# Changing a minibinder against profilin-2-like

The target was profilin-2-like from Sparidae: MSWDQWTTNMLENKEVAEAAICGKEGGIWSASDMFKGITPDEIKALYAGTEGPGNGSIVNLAGIKAMVLKTEESNGNKVITLVTMKNTVMSESSPLVIGFFKTGLVIGLGKPGFRSVGVTVESTTSQLKNRGL

The starting binder was: SEDALSRLASKLVEELPSGELPREEKKRVLVKEARRIEKSSKDSKEAVKQFFKVLMRELAERYDRVDDGSETTKRFYAAFDLLAEVYDLFVENQ

Predicted complex (target, then binder):
Amino acid sequence: MSWDQWTTNMLENKEVAEAAICGKEGGIWSASDMFKGITPDEIKALYAGTEGPGNGSIVNLAGIKAMVLKTEESNGNKVITLVTMKNTVMSESSPLVIGFFKTGLVIGLGKPGFRSVGVTVESTTSQLKNRGL
Amino acid sequence: SEDALSRLASKLVEELPSGELPREEKKRVLVKEARRIEKSSKDSKEAVKQFFKVLMRELAERYDRVDDGSETTKRFYAAFDLLAEVYDLFVENQ
Repeated sequence: MSWDQWTTNMLENKEVAEAAICGKEGGIWSASDMFKGITPDEIKALYAGTEGPGNGSIVNLAGIKAMVLKTEESNGNKVITLVTMKNTVMSESSPLVIGFFKTGLVIGLGKPGFRSVGVTVESTTSQLKNRGL
Repeated sequence: SEDALSRLASKLVEELPSGELPREEKKRVLVKEARRIEKSSKDSKEAVKQFFKVLMRELAERYDRVDDGSETTKRFYAAFDLLAEVYDLFVENQ
């Protein structure tokens, strides 16, 4: 399965607006339109410090500005749930969820008012882990 | 002081996702409380950060209990956005 197939599968959930899978060293392996602007520095910032961004921290991804709500563990994978801020890129606040696997991360942007992007990111991250990633 | 902060946070997290007040009034209340905390603390930036961390935690806990796809869920997202906006004014703009 190609990286593009993984992101396409995430987008089959109608409540997922954007999806990306990136390598932990900053490469974009696959991304939907809004996430094509993610930079390696933005990815590296997610790994800064011992545990990454803490609750209340601001994360920037491709012009999206988001605040960390919580960090959890799901099936042995770290999962960060964020909320996006309104700006010129985001007209409404939405959930943003990041799941970390051994070699990279899964990023999902949800539609306003829906949280199932979290389940999609957790499931995708878990499936990648199960394949040895 | 932590009890007082927790009581203030609980009151605000009831009002922030409410449909009863316009966004600008909610913003005015948040700014007012943040300024009050700023003035009453020697380490004002850190005190304001702690205020917003408590608010975010309390709001997130209530959000976890809300049905997905509801109008109430959308109001919580608007509340989170407002918290982040005011946080930027006090922490990032300083």

All structures and outcomes described here were computed, and none was measured by experiment.

1. The first variant carried D64E/K74R. Binder D64, in helix 3, formed a salt bridge with target K70, while K74, in helix 4, grazed target G113. Predicted affinity was about the same, so the starting design remained the incumbent. E64 preserved the bridge and R74 added another to target E92, with no evident benefit.

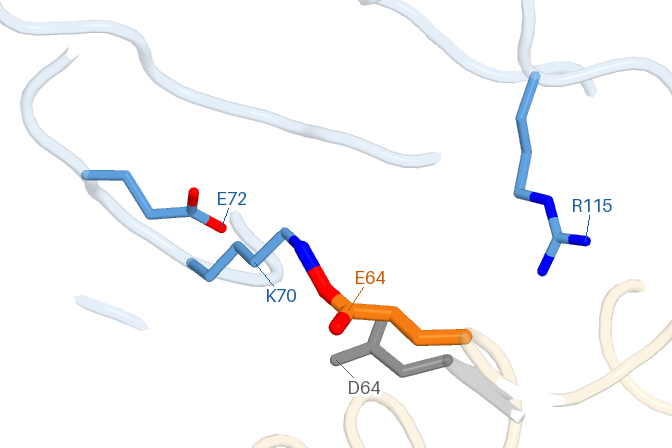
D64E near target K70, E72 and R115, with the old side chain gray, the new one orange and target residues blue. Here and below, any dashes link polar atoms that lie close in one sampled model; the description keeps to bonds found in a majority of the models.

2. D67L replaced a binder loop aspartate that only brushed target R115. Predicted binding was essentially unchanged, and the incumbent stayed. Leucine made equally little contact, suggesting that this position was too peripheral to matter much.

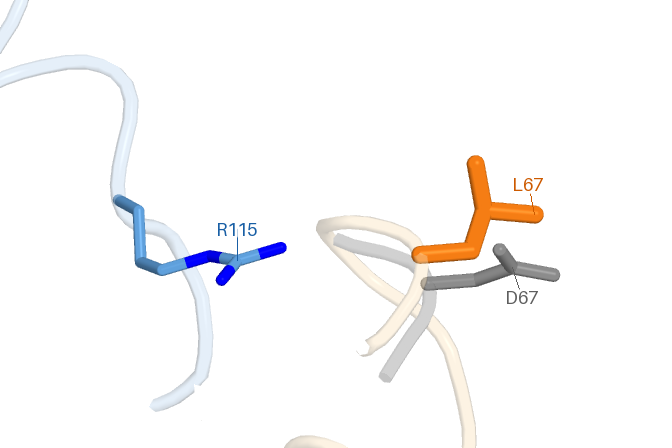
D67L beside target R115.

3. M56I altered a helix 3 residue lying against target M67 and L69. The variant was predicted to bind more tightly and became the incumbent. Isoleucine kept both partners, and binder Y77 gained contact with target V83. A stiffer, branched side chain may have fitted this hydrophobic patch at a smaller cost in flexibility.

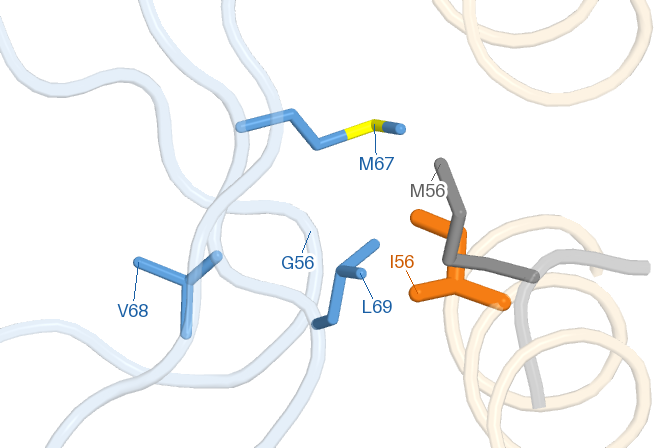
M56I with target G56, M67, V68 and L69.

4. F80A/D88N changed helix 4, where F80 rested on target M67, L69 and V83, and D88 formed a salt bridge with target K65. Predicted affinity held level, and neither change was kept. A80 retained only target V83, and N88 lost the bridge. New packing elsewhere, including binder A60 on target L69 and binder A84 on target M67, may have compensated.

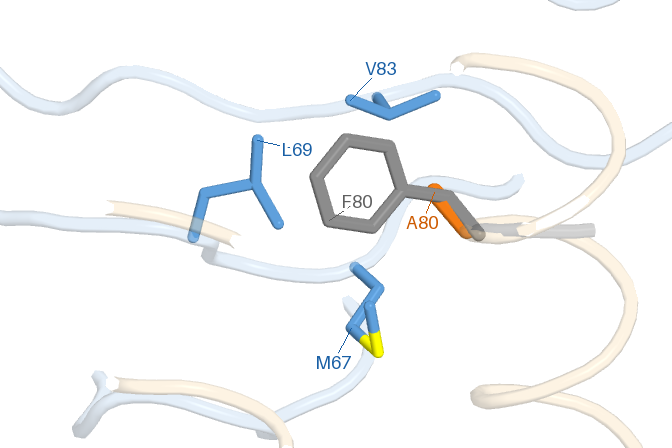
F80A facing target M67, L69 and V83.

5. D68F/G69N lay in the binder loop. D68 touched target F114, formed a salt bridge with target R115 and hydrogen-bonded to the nearby backbone; G69 shared a backbone hydrogen bond with target G113. The variant was predicted to bind about as well as the incumbent, which stayed. F68 lay against target F114 and R115, but those polar bonds vanished, so they were apparently dispensable or offset elsewhere.

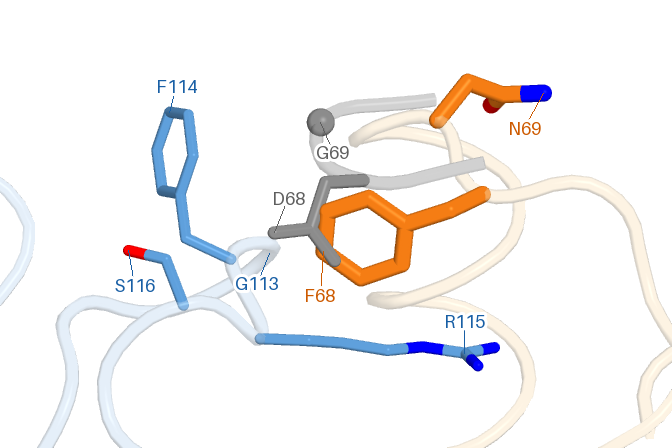
D68F/G69N along target residues G113 to S116.

6. K53R/F80R replaced a binder lysine that skimmed target N55 and the phenylalanine covering target M67, L69 and V83. Predicted affinity was far lower, and the variant was discarded. No reliable binding pose emerged. Burying arginine's charge in a hydrophobic patch was a plausible cause, since alanine had been tolerated there, although neither change was tested alone.

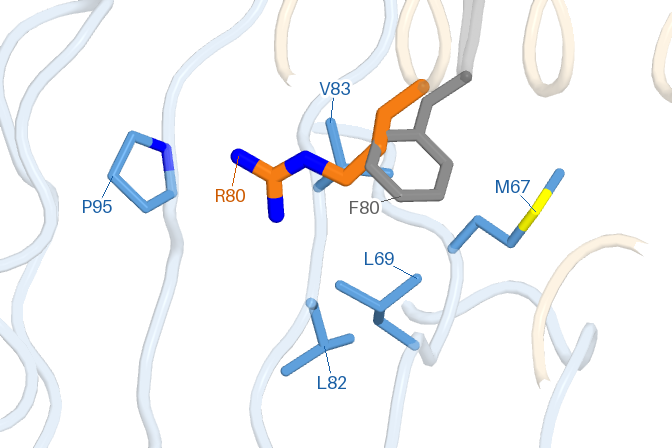
F80R near target M67, L69, V83 and P95.

7. T73S removed a methyl group from a helix 4 residue touching target G113. It made little difference to predicted binding and was not retained. Serine added a hydrogen bond to that glycine's backbone, while binder D68 lost its salt bridge to target R115, perhaps an even exchange.

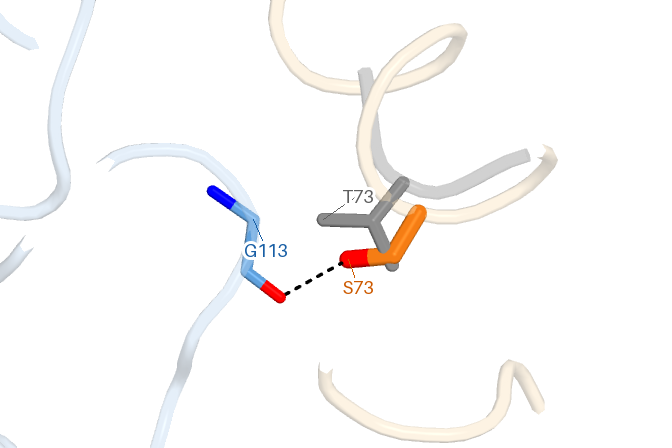
T73S beside target G113.

8. In I37V/D67L/A84S, binder I37 had no stable target contact, D67 grazed target R115, and A84 sat against target M85. The combination was predicted to boost binding, and all three changes were carried forward. Their contacts stayed much the same, but binder A60 met target L69 and binder Y77 met target S94. A subtle repacking may explain the gain; D67L alone had been neutral, and no single change could be credited.

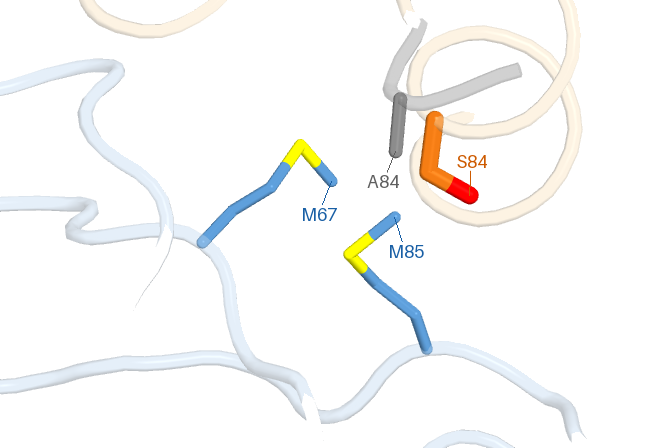
A84S near target M67 and M85.

9. K53I replaced the binder lysine that now rested on target G56. The variant was predicted to bind more weakly and was dropped. Isoleucine scarcely reached target N55 and G56, and binder Y77 lost contact with target S93. The shorter side chain probably lacked the necessary reach.

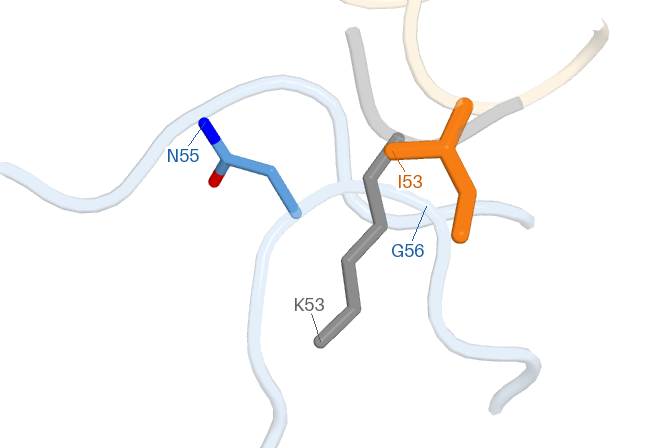
K53I beside target N55 and G56.

10. Y63F/D81F/S84E changed both contact helices. Binder Y63 touched target L69 and R115, D81 touched target K86, and S84 touched target M85. The changes were predicted to diminish binding greatly, and the incumbent stayed. The binder could not be placed with confidence. Larger side chains at binder positions 81 and 84 might have crowded the interface, but the three effects could not be separated.

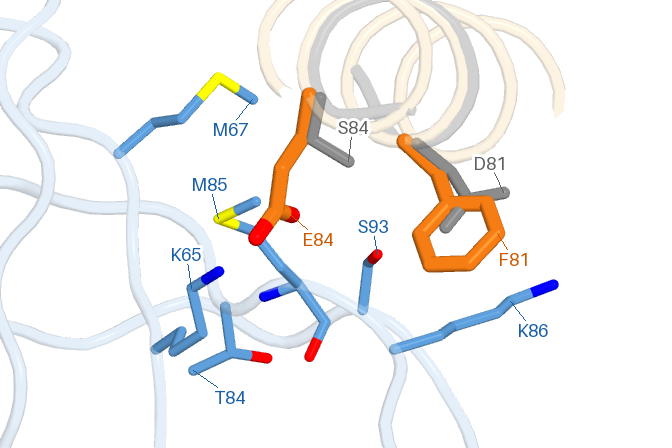
D81F/S84E laid onto the earlier design's pose, near target K65, M67, M85, K86 and S93.

11. S70R/D88Y altered helix 4, where S70 had no lasting target contact and D88 paired with the charge of target K65. Predicted affinity was far higher, making this the incumbent. R70 lay against target F114, Y88 covered target K65 and M85, and binder Y63 gained a hydrogen bond to target R115. Added packing toward both ends of the helix probably outweighed the lost salt bridge, though each change's share was unknown.

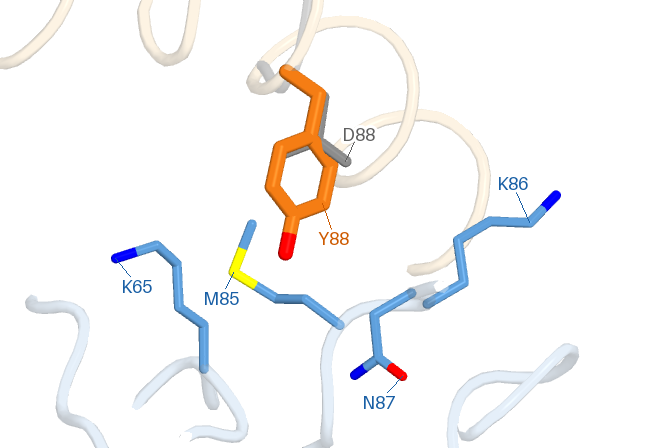
D88Y near target K65, M85, K86 and N87, with the old binder laid onto the new pose.

12. T73L enlarged a binder residue that now only brushed target G113 and R115. With predicted affinity about equal, the incumbent stood. Leucine contacted target G113, F114 and R115, but the pose shifted and binder K53 and I56 lost contact with target G56. Gains in one region seemed to cancel losses in another.

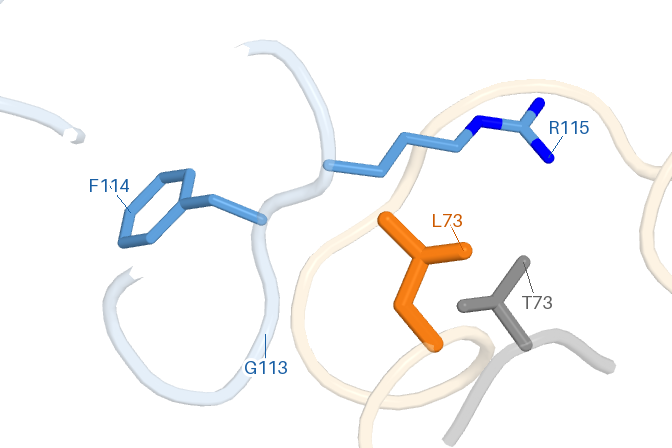
T73L with target G113, F114 and R115.

13. R57L/Y63H changed helix 3. R57 barely reached target N55 and G56, while Y63 touched target L69 and hydrogen-bonded to target R115. This variant was predicted to bind more tightly and became the incumbent. L57 settled against target N55, G56 and L69, H63 kept the hydrogen bond, and binder D64 gained a salt bridge to target R115. Leucine plausibly extended the hydrophobic contact, although histidine may also have contributed.

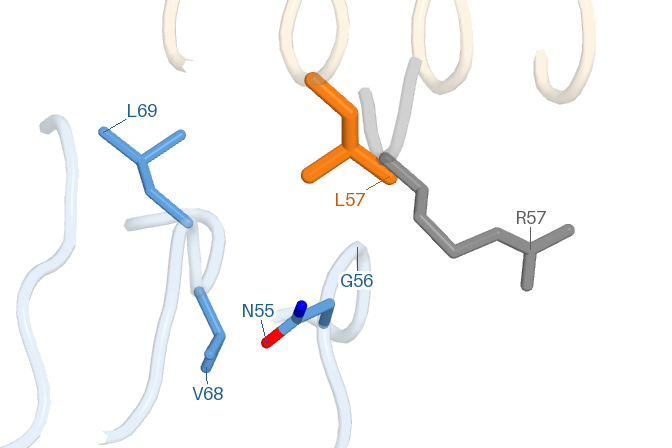
R57L near target N55, G56, V68 and L69.

14. V31E/V48L replaced valines in binder helices 2 and 3, neither in steady contact with the target. Predicted binding hardly moved, and the changes were left behind. The new residues also stayed off the interface, and a salt bridge gained between binder R70 and target E15 brought no apparent advantage.

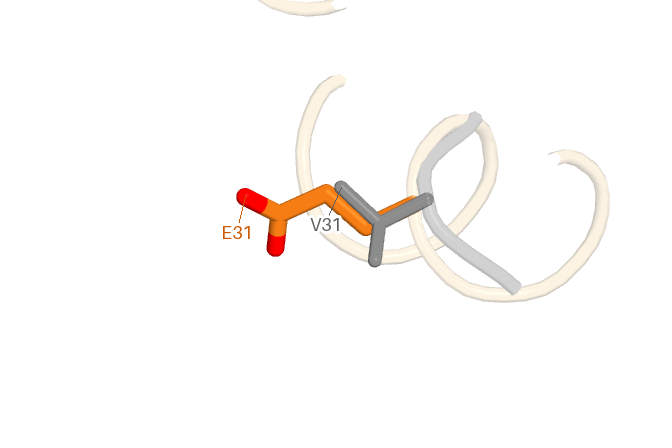
V31E, with no target residue close enough to draw.

15. T73L was tried on the newer incumbent, in which T73 rested on target F114 and R115. Predicted affinity was lower, so threonine stayed. Leucine touched target G113 and R115, but binder I56 lost target M85, L57 lost target L69, and H63 lost its hydrogen bond to target R115. The added bulk again seemed to unsettle helix 3, this time at a net cost.

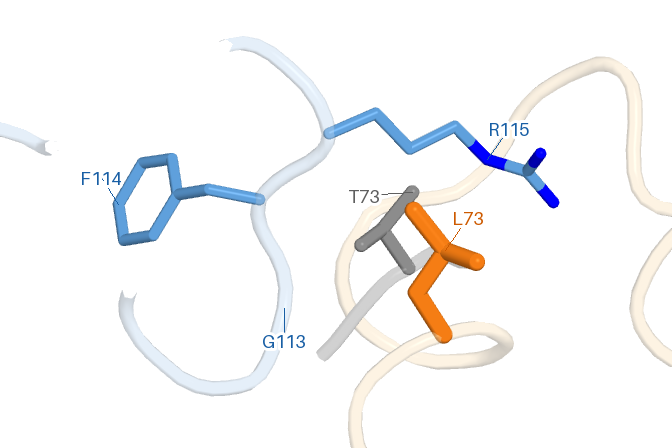
T73L beside target G113, F114 and R115.

16. Q50E/V54Q changed two helix 3 residues without persistent target contacts. The pair was predicted to diminish binding and was rejected. Neither new residue engaged the target, and the contacts did not explain the loss.

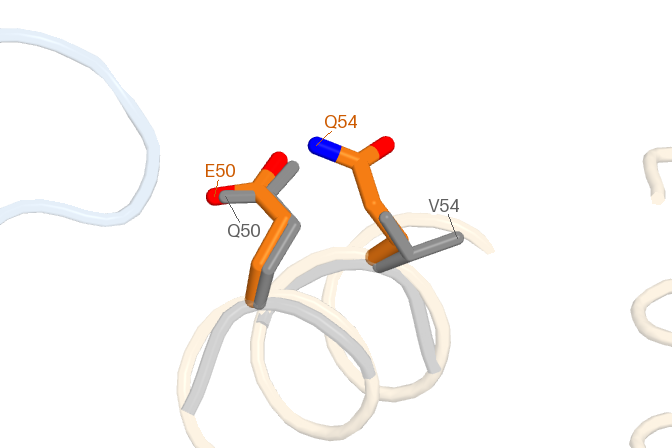
Q50E/V54Q, with no target residue near enough to show.

17. D68N/T73L involved binder D68, by now without a stable target partner, and T73, which lay on target F114 and R115. The variant was predicted to bind far more weakly and was set aside. N68 made no steady contact, and the helix 3 losses seen with T73L alone recurred. The larger drop suggested an added cost from D68N, perhaps within the binder's own loop.

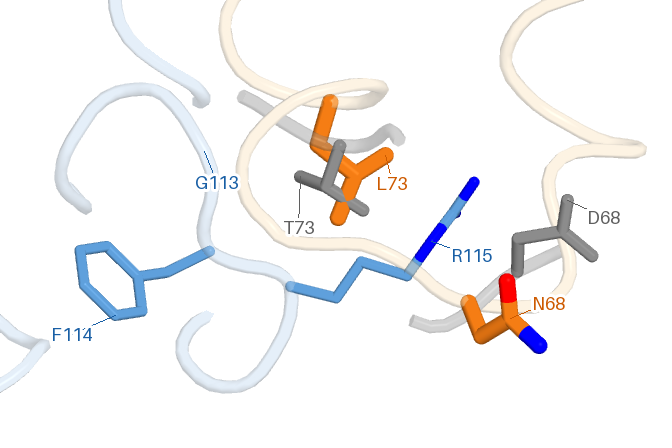
D68N/T73L near target G113, F114 and R115.

18. K53T/Y87V shortened binder K53, which touched target G56, and Y87, which touched target M85. Predicted affinity was much lower, and the incumbent remained. T53 only grazed target N55, V87 met target M67 instead, and binder E92 lost its salt bridge to target K65. Lost reach would fit the earlier K53I result, but either change could have contributed.

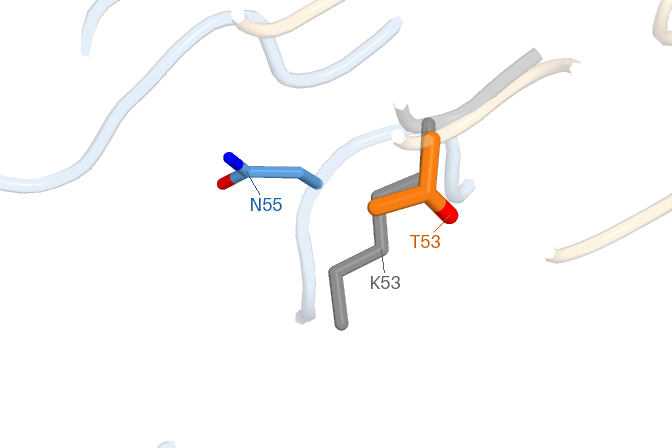
K53T near target N55, with the old binder laid onto the new pose.

The best design was variant 13, which carried I37V/M56I/R57L/Y63H/D67L/S70R/A84S/D88Y and was predicted to bind far more tightly than the start. Its sequence was: SEDALSRLASKLVEELPSGELPREEKKRVLVKEARRVEKSSKDSKEAVKQFFKVLILELAERHDRVLDGRETTKRFYAAFDLLSEVYYLFVENQ

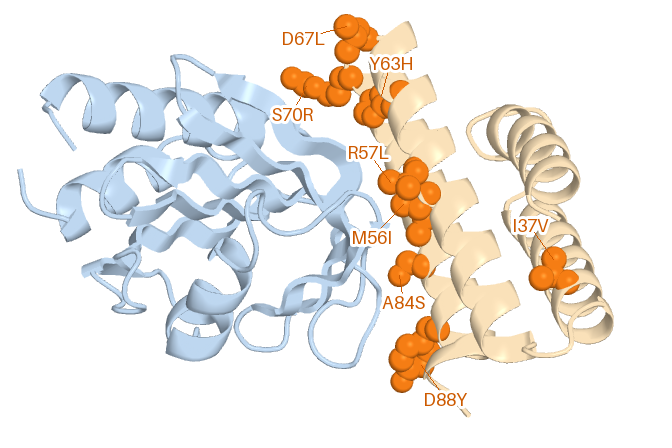
The final complex, with the target pale blue, the binder pale orange and side chains that differ from the start as orange spheres.

The predictions favored an interface carried by binder helices 3 and 4. At its center, nonpolar I56, L57, A60 and F80, with aromatic Y77 and Y87, covered the target's M67, L69, V83, M85 and P95. Around this patch, the favored design had a long lysine at 53 reaching target G56, a hydrogen-bonding residue at 63 for target R115, and acids at 64 and 92 for target K70, R115 and K65. Compact, polar binder residues D81 and S84 bonded to the target backbone. The largest predicted gain came from arginine at binder position 70 together with tyrosine at 88.

The predictions disfavored short, branched residues at binder position 53 and, once L57 and H63 were present, leucine at 73. Charge at 80, bulk at 81 and 84, valine at 87 and asparagine at 68 also warranted caution, although each appeared only alongside other changes. Extra salt bridges at the rim did not by themselves raise predicted affinity.